User: The target is an archaeal protein with a TFIIB cyclin-like domain: MVIELDIRIPTVDPIKCIARIANQINLNQKIKQKAIKIMNAAIKSALSAGKSPMGLAASTLYLSCLINGCNNMGQTVFAQTAGVTEVTIRNICKNLRNHLDLS

The starting nanobody, numbered sequentially along its chain, is: QVQLVESGGGLVQAGGSLTLSCVASGRDFSLDAMGWFRQAPGKEREFVAAISRSGGSTNYADSVKGRFTISRDDAKNTVYLQMNSLKPEETAVYYCAAGLGDTIGPNPDEYDYWGQGTQVTVSS

Structure prediction before any mutation:
């Protein structure tokens, strides 16, 4: 039990993770804004629970790129930048696509 | 429901040709890469070919390069495999698969959806 010392790492905000990844690989504002919209929908629909914030961020950015046509950005780039696996990205994207309207 | 349905299989003599089709339904597959795998009795599923969501990238198993051509028609949600100069060892059930956008590699675990398969039999 943690009594009065909070020794845990601060909770990472998935929206801030989107900005960090997008800036690191120089994604434009259109891509970033669409990813934030997808992330907010995921949070509102309770699809974010139990998922890595960096994994969610990478996945929403990758989906945004697919939708907006940045065809030369693959799963590997987002996985490496976010420090997650391609499997994580594929699983999160599959879940988001099955439950959200991404248009 | 996401469904992939293969067709065009059958019996053909060695040296002959077949065109396989895979029709996708249940969602817009414009964000998906599409692939073909095959499985002979008692063997593991083997990569044949894949095409990226835009059609700009393709990947072929070495054993089929120059003889097989993968293509897609997104207006019809259909992917095709043109198979020429068929050999008896290519007798197998052929499966259509779908993965996320840039999934054109040979590892079947990277593909999320699979069809039921269509039998191709190449006789001597």
């Amino acid at each position: 039990m943690v009594i009065e010392l909070d020794i845990r790492i601060p909770t990472v905000d998935p929206i801030k993770c989107i900005a960090r990844i997008a800036n690191q690989i120089n994604l434009n504002q259109k891509i970033k804004q669409k990813a934030i919209k997808i992330m907010n929908a995921a949070i509102k629909s309770a699809l974010s629970a139990g998922k890595s914030p960096m994994g969610l961020a990478a996945s929403t950015l990758y989906l945004s790129c697919l939708i907006n046509g940045c065809n030369n950005m693959g799963q590997t780039v987002f996985a490496q930048t976010a420090g997650v696996t391609e499997v994580t990205i594929r699983n999160i994207c599959k879940n988001l696509r099955n439950h959200l309207d991404l248009s | 429901q996401v469904q992939l349905v293969e067709s065009g299989g059958g019996l053909v003599q060695a040296g002959g040709s077949l065109t396989l089709s895979c029709v996708a339904s249940g969602r817009d597959f414009s964000l998906d890469a599409m692939g073909w795998f095959r499985q002979a009795p008692g063997k593991e599923r083997e990569f044949v070919a894949a095409i990226s969501r835009s059609g700009g990238s393709t990947n072929y198993a070495d054993s089929v390069k120059g003889r097989f051509t993968i293509s897609r028609d997104d207006a019809k949600n259909t992917v095709y495999l043109q198979m020429n100069s068929l050999k008896p060892e290519e007798t197998a059930v052929y499966y259509c698969a779908a993965g996320l956008g840039d999934t054109i590699g040979p590892n079947p675990d990277e593909y999320d959806y699979w069809g039921q398969g269509t039998q191709v039999t190449v006789s001597s």

Where do they meet?

Expert: On a mostly helical face of the target. Nanobody Leu31 and Leu100 cover a hydrophobic patch around target Tyr62, Leu66 and Ile67, while nanobody Asp32, Asp112 and Tyr113 meet target Arg97, Lys94 and Asn98, respectively. All structures and outcomes here are computed, and none has been checked by experiment.

User: What does D102H do in CDR3?

Expert: It is predicted to impair binding severely. Nanobody Asp102 only grazes target Tyr62, yet with histidine the complex cannot be modelled reliably. That faint contact doesn't explain the loss, though a larger ring without the negative charge may fit poorly.

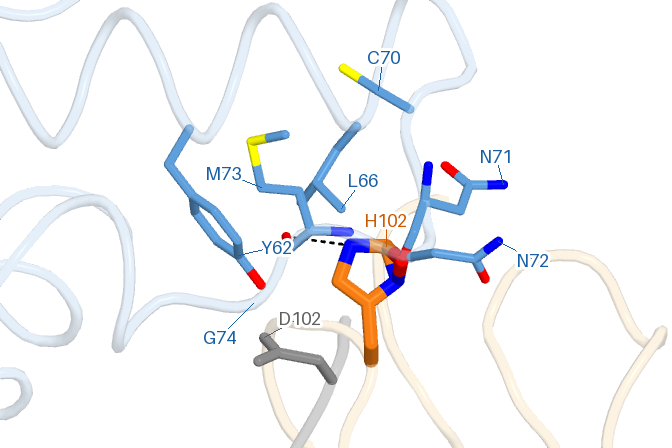
D102H near target Tyr62, Leu66 and Gly74, with the old side chain gray, the new one orange and target residues blue. These views use one predicted model apiece and draw its polar contacts as dashes; a bond that most other predictions lack is treated as absent in the text.

User: How about R53A with E110D?

Expert: The pair comes out far behind in the prediction. Arg53 in CDR2 rests on target Leu66 and hydrogen-bonds to target Asn71, while Glu110 in CDR3 brushes target Arg90. With both shortened, the placement becomes uncertain. Alanine probably leaves Leu66 exposed, but the swaps' effects can't be separated.

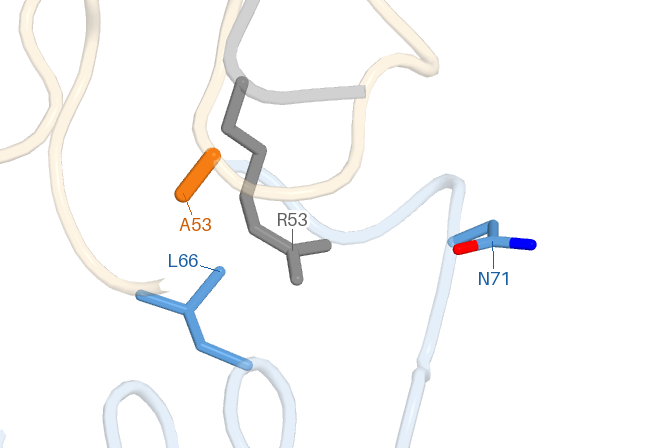
R53A beside target Leu66 and Asn71.

User: And D32I in CDR1?

Expert: This is a much poorer predicted binder, with no dependable arrangement on the target. Nanobody Asp32 forms a salt bridge with target Arg97. Isoleucine's side chain offers neither charge nor hydrogen bonding, so it likely leaves the arginine without a partner.

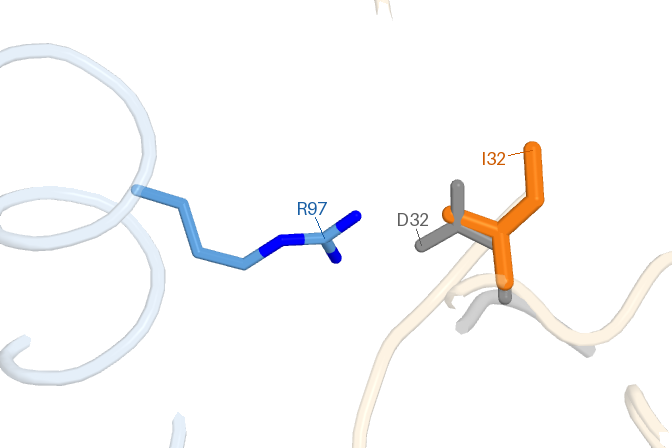
D32I beside target Arg97, with the variant laid onto the earlier design's pose.

User: What happens with L100Q?

Expert: The predicted effect is strongly negative. Leu100 in CDR3 nestles among target Tyr62, Leu66, Cys93 and Arg97, whereas the glutamine design finds no convincing fit. A polar amide is probably costly to bury among these largely nonpolar surfaces.

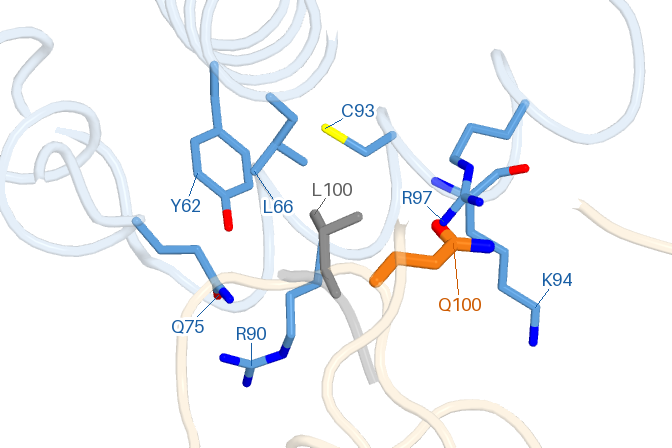
L100Q among target Tyr62, Leu66, Cys93 and Arg97, superimposed on the earlier pose.

User: What about T103F?

Expert: It is computed to be highly unfavorable. Thr103 in CDR3 lightly touches target Gln75, and phenylalanine leaves the docking unresolved. The ring may be too bulky for this polar spot, although the old contact alone says little.

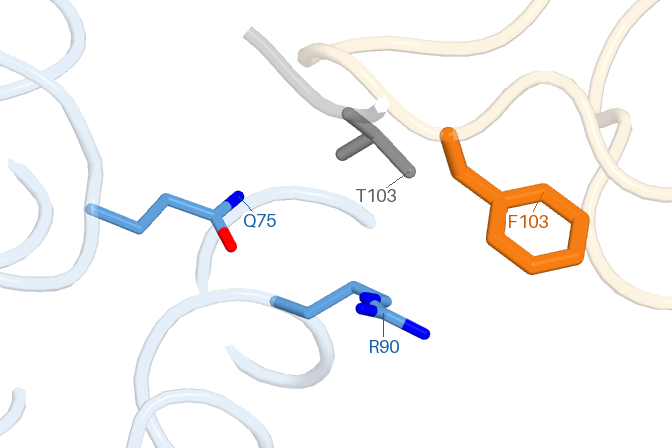
T103F near target Gln75 and Arg90.

User: How do L100Y and Y113L fare together?

Expert: They are predicted to impair binding greatly, and no trustworthy complex emerges. Tyrosine may crowd the space Leu100 fills beside target Tyr62 and Cys93. Meanwhile, Tyr113 in CDR3 lies against target Lys94 and hydrogen-bonds to target Asn98, a bond leucine's side chain cannot make. Either swap could be responsible.

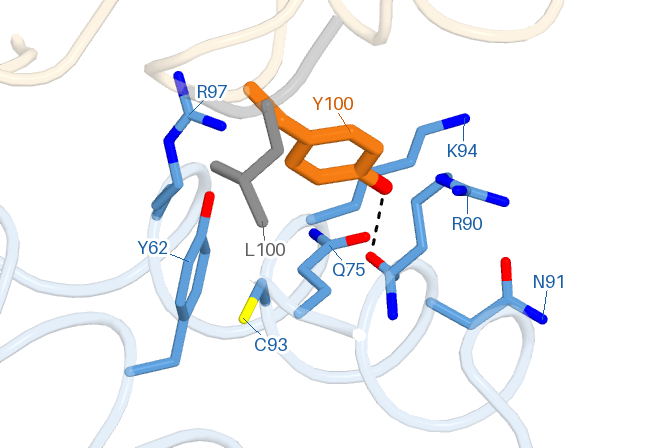
L100Y among target Tyr62, Arg90, Cys93 and Arg97.

User: And D28E with Y113I?

Expert: That design comes out behind in the prediction. In CDR1, Asp28 skims target Arg97, while the longer Glu28 sits near target Asp101, a like charge. Ile113 keeps no lasting contact, giving up tyrosine's hold on target Lys94 and Asn98. Repulsion and lost contacts could both contribute.

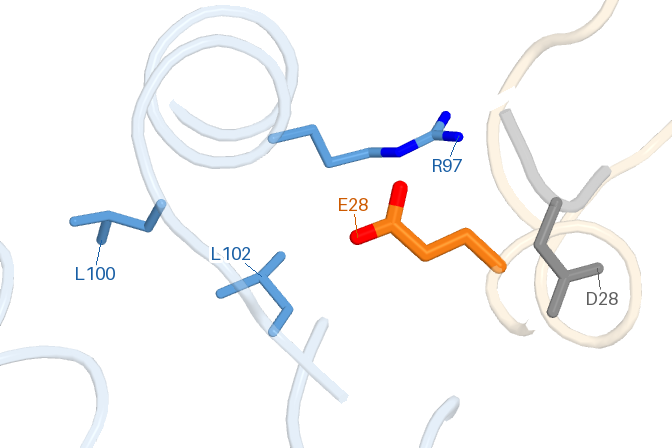
D28E near target Arg97, Leu100 and Leu102.

User: What does R53Y do?

Expert: It is predicted to improve binding and becomes the baseline. Tyr53 keeps arginine's contact with target Leu66 but drops the hydrogen bond to Asn71. An aromatic ring plausibly suits that hydrophobic surface better.

CDR3 also adjusts. Nanobody Leu100 leaves target Leu66 and reaches Gln75 and Arg90, nanobody Asp102 settles against target Tyr62, and nanobody Tyr113 loses its contact with target Lys94.

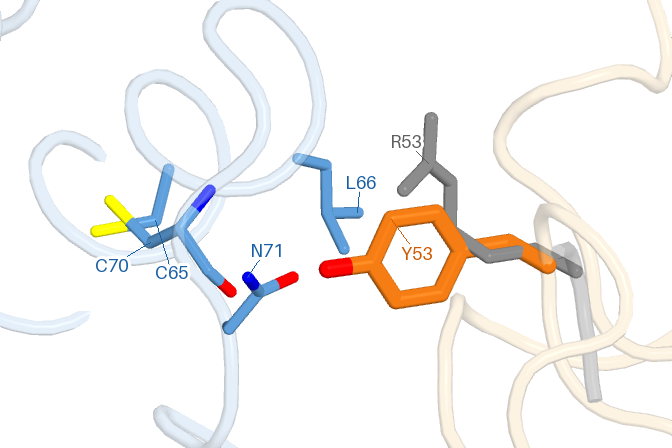
R53Y beside target Cys65, Leu66, Cys70 and Asn71.

User: What about D32T with L100I?

Expert: Against the new baseline, the predicted effect is sharply negative. Nanobody Asp32 pairs with target Arg97, and nanobody Leu100 contacts target Tyr62, Gln75, Arg90 and Cys93, with a backbone hydrogen bond to Gln75. The swapped design has no reliable placement. Threonine gives up the salt bridge, but this pair alone can't show which swap matters.

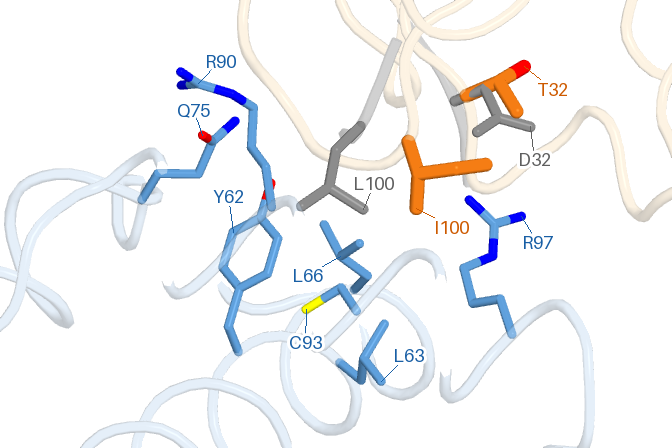
L100I and D32T with target Tyr62, Leu66, Arg90 and Arg97, overlaid on the earlier pose.

User: How does D112A fare?

Expert: It gives a far poorer predicted binder, whose position on the target is uncertain. Asp112 in CDR3 lies against target Lys94. No salt bridge is modelled, but alanine removes both contact surface and a negative charge beside the lysine, which may account for the drop.

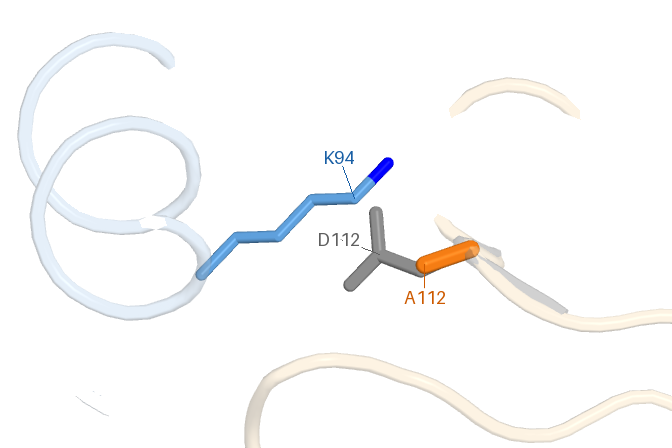
D112A beside target Lys94, with the variant laid onto the earlier pose.

User: And R27P with D32Q?

Expert: The combination is computed to be unfavorable. In CDR1, Pro27 removes Arg27's like charge near target Arg97 but makes no lasting contact itself. Gln32 only brushes Arg97, where aspartate forms a salt bridge. Nanobody Leu100 also shifts from target Gln75 toward Leu66 and Arg97. The lost bridge is a plausible cause, though proline could also distort the loop.

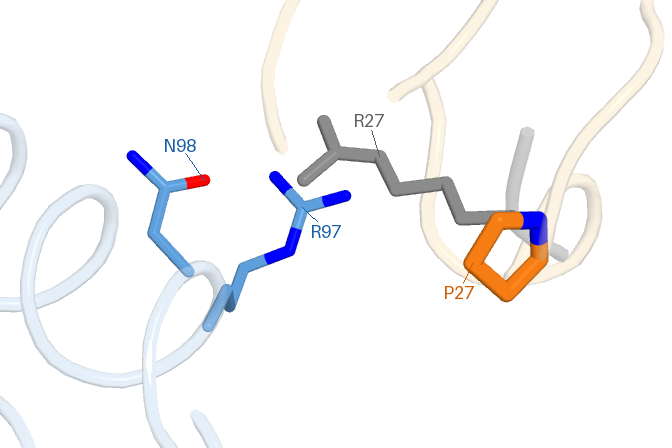
R27P near target Arg97 and Asn98.

User: What happens with L100I and G101R?

Expert: They come out far behind in the prediction, with no credible docking. Nanobody Leu100 sits against target Tyr62 and Arg90, and Gly101 just touches target Tyr62 and Leu66. Arginine adds bulk and positive charge near an already basic surface, and glycine's flexibility is lost. Still, two swaps together leave the cause open.

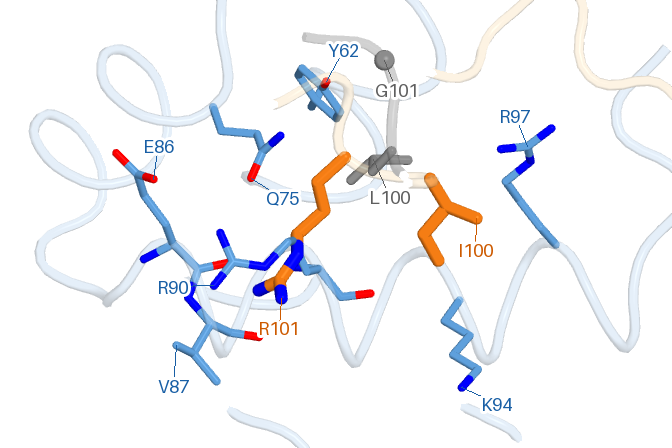
L100I and G101R near target Tyr62, Arg90, Lys94 and Arg97, superimposed on the earlier pose.

User: And L100I alone?

Expert: The predicted effect is positive, so it joins Tyr53 in the baseline. Ile100 keeps target Tyr62 and Arg90, trades Gln75 and Cys93 for Leu66 and Arg97, and makes its backbone hydrogen bond to Tyr62. Nanobody Asp102 stops resting against target Gln75.

Isoleucine seems to preserve leucine's size and nonpolar character with a better shape for the patch. This points to D32T and G101R as the liabilities in the earlier pairs.

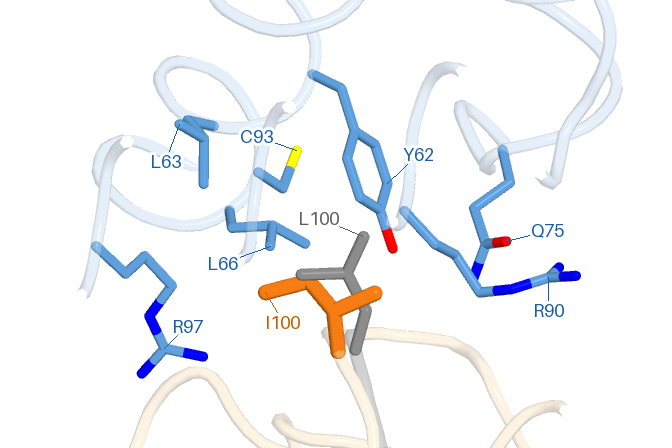
L100I among target Tyr62, Leu66, Arg90 and Arg97.

User: What does T103M do?

Expert: It is predicted to impair binding heavily. In this baseline, nanobody Thr103 hydrogen-bonds to target Gln75. Methionine instead spreads across target Tyr62, Gln75, Ile89 and Arg90, but its neighbors pay: Ile100 loses Tyr62 and Arg90, and Asp102 loses its hydrogen bond to Gln75. Together with T103F, this suggests that a large nonpolar side chain here disturbs the loop's fit.

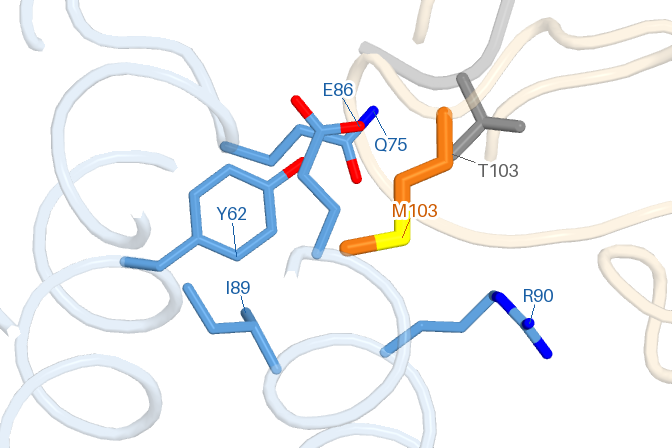
T103M among target Tyr62, Gln75, Ile89 and Arg90.

User: How about D28S with L31I?

Expert: This is a better predicted binder, and both swaps enter the baseline. Nanobody Ile31 keeps leucine's contacts with target Leu66 and Ile67 and also reaches Arg97. Ser28 grazes Arg97 much as aspartate does. Closer packing could help, as could removing an acid from the neighborhood of target Asp101, but neither swap is seen alone.

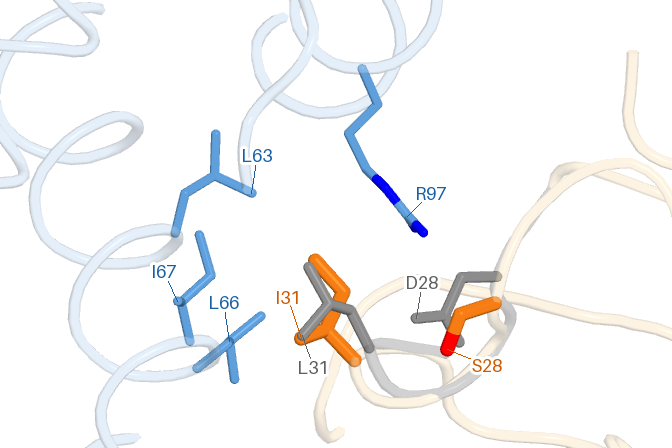
L31I and D28S with target Leu63, Leu66, Ile67 and Arg97.

User: And D32N with A33S?

Expert: The predicted effect is about neutral, so the baseline stays. Nanobody Asn32 replaces the salt bridge to target Arg97 with a hydrogen bond, and nanobody Arg27 no longer sits close to that like charge. Neither Ala33 nor Ser33 makes steady contact. The charge at position 32 therefore seems dispensable here, provided a polar group of aspartate's shape still engages Arg97.

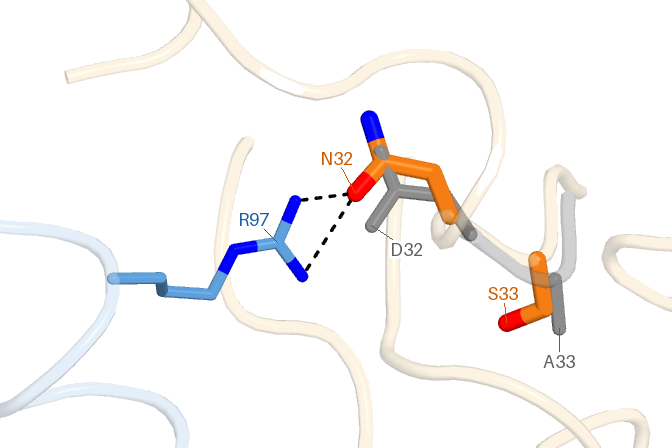
D32N and A33S near target Arg97.

User: Which design is best overall?

Expert: The one carrying D28S, L31I, R53Y and L100I. It is a far better predicted binder than the start, with a confidently modelled interface: QVQLVESGGGLVQAGGSLTLSCVASGRSFSIDAMGWFRQAPGKEREFVAAISYSGGSTNYADSVKGRFTISRDDAKNTVYLQMNSLKPEETAVYYCAAGIGDTIGPNPDEYDYWGQGTQVTVSS

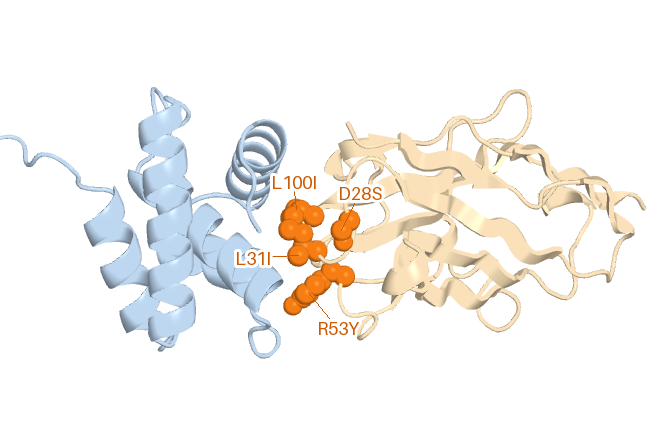
The whole final complex, with the target pale blue, the nanobody pale orange and side chains that differ from the start as orange spheres.

User: What does this target want from a binder?

Expert: The predictions favor nonpolar coverage of the patch around target Leu66. Nanobody Ile100 spans Tyr62, Leu66, Arg90 and Arg97, Tyr53 covers Leu66, and Ile31 meets Leu66, Ile67 and Arg97, though its benefit is seen only alongside Ser28.

Around that core, they favor polar partners. Position 32 suits aspartate, or apparently asparagine, facing target Arg97. In the final model, nanobody Asp102 hydrogen-bonds to target Tyr62 and Gln75, while Thr103 and the Ile100 backbone also bond to Gln75. Nanobody Glu110 and Asp112 lie against target Arg90 and Lys94, and Tyr113 hydrogen-bonds to target Asn98.

The predictions argue against glutamine at nanobody position 100, arginine at 101, histidine at 102, large hydrophobic residues at 103, alanine at 112, and isoleucine or threonine at 32. Glutamate at 28, glutamine at 32, alanine at 53, tyrosine at 100 and aliphatic residues at 113 also look risky, although each appears only in combination.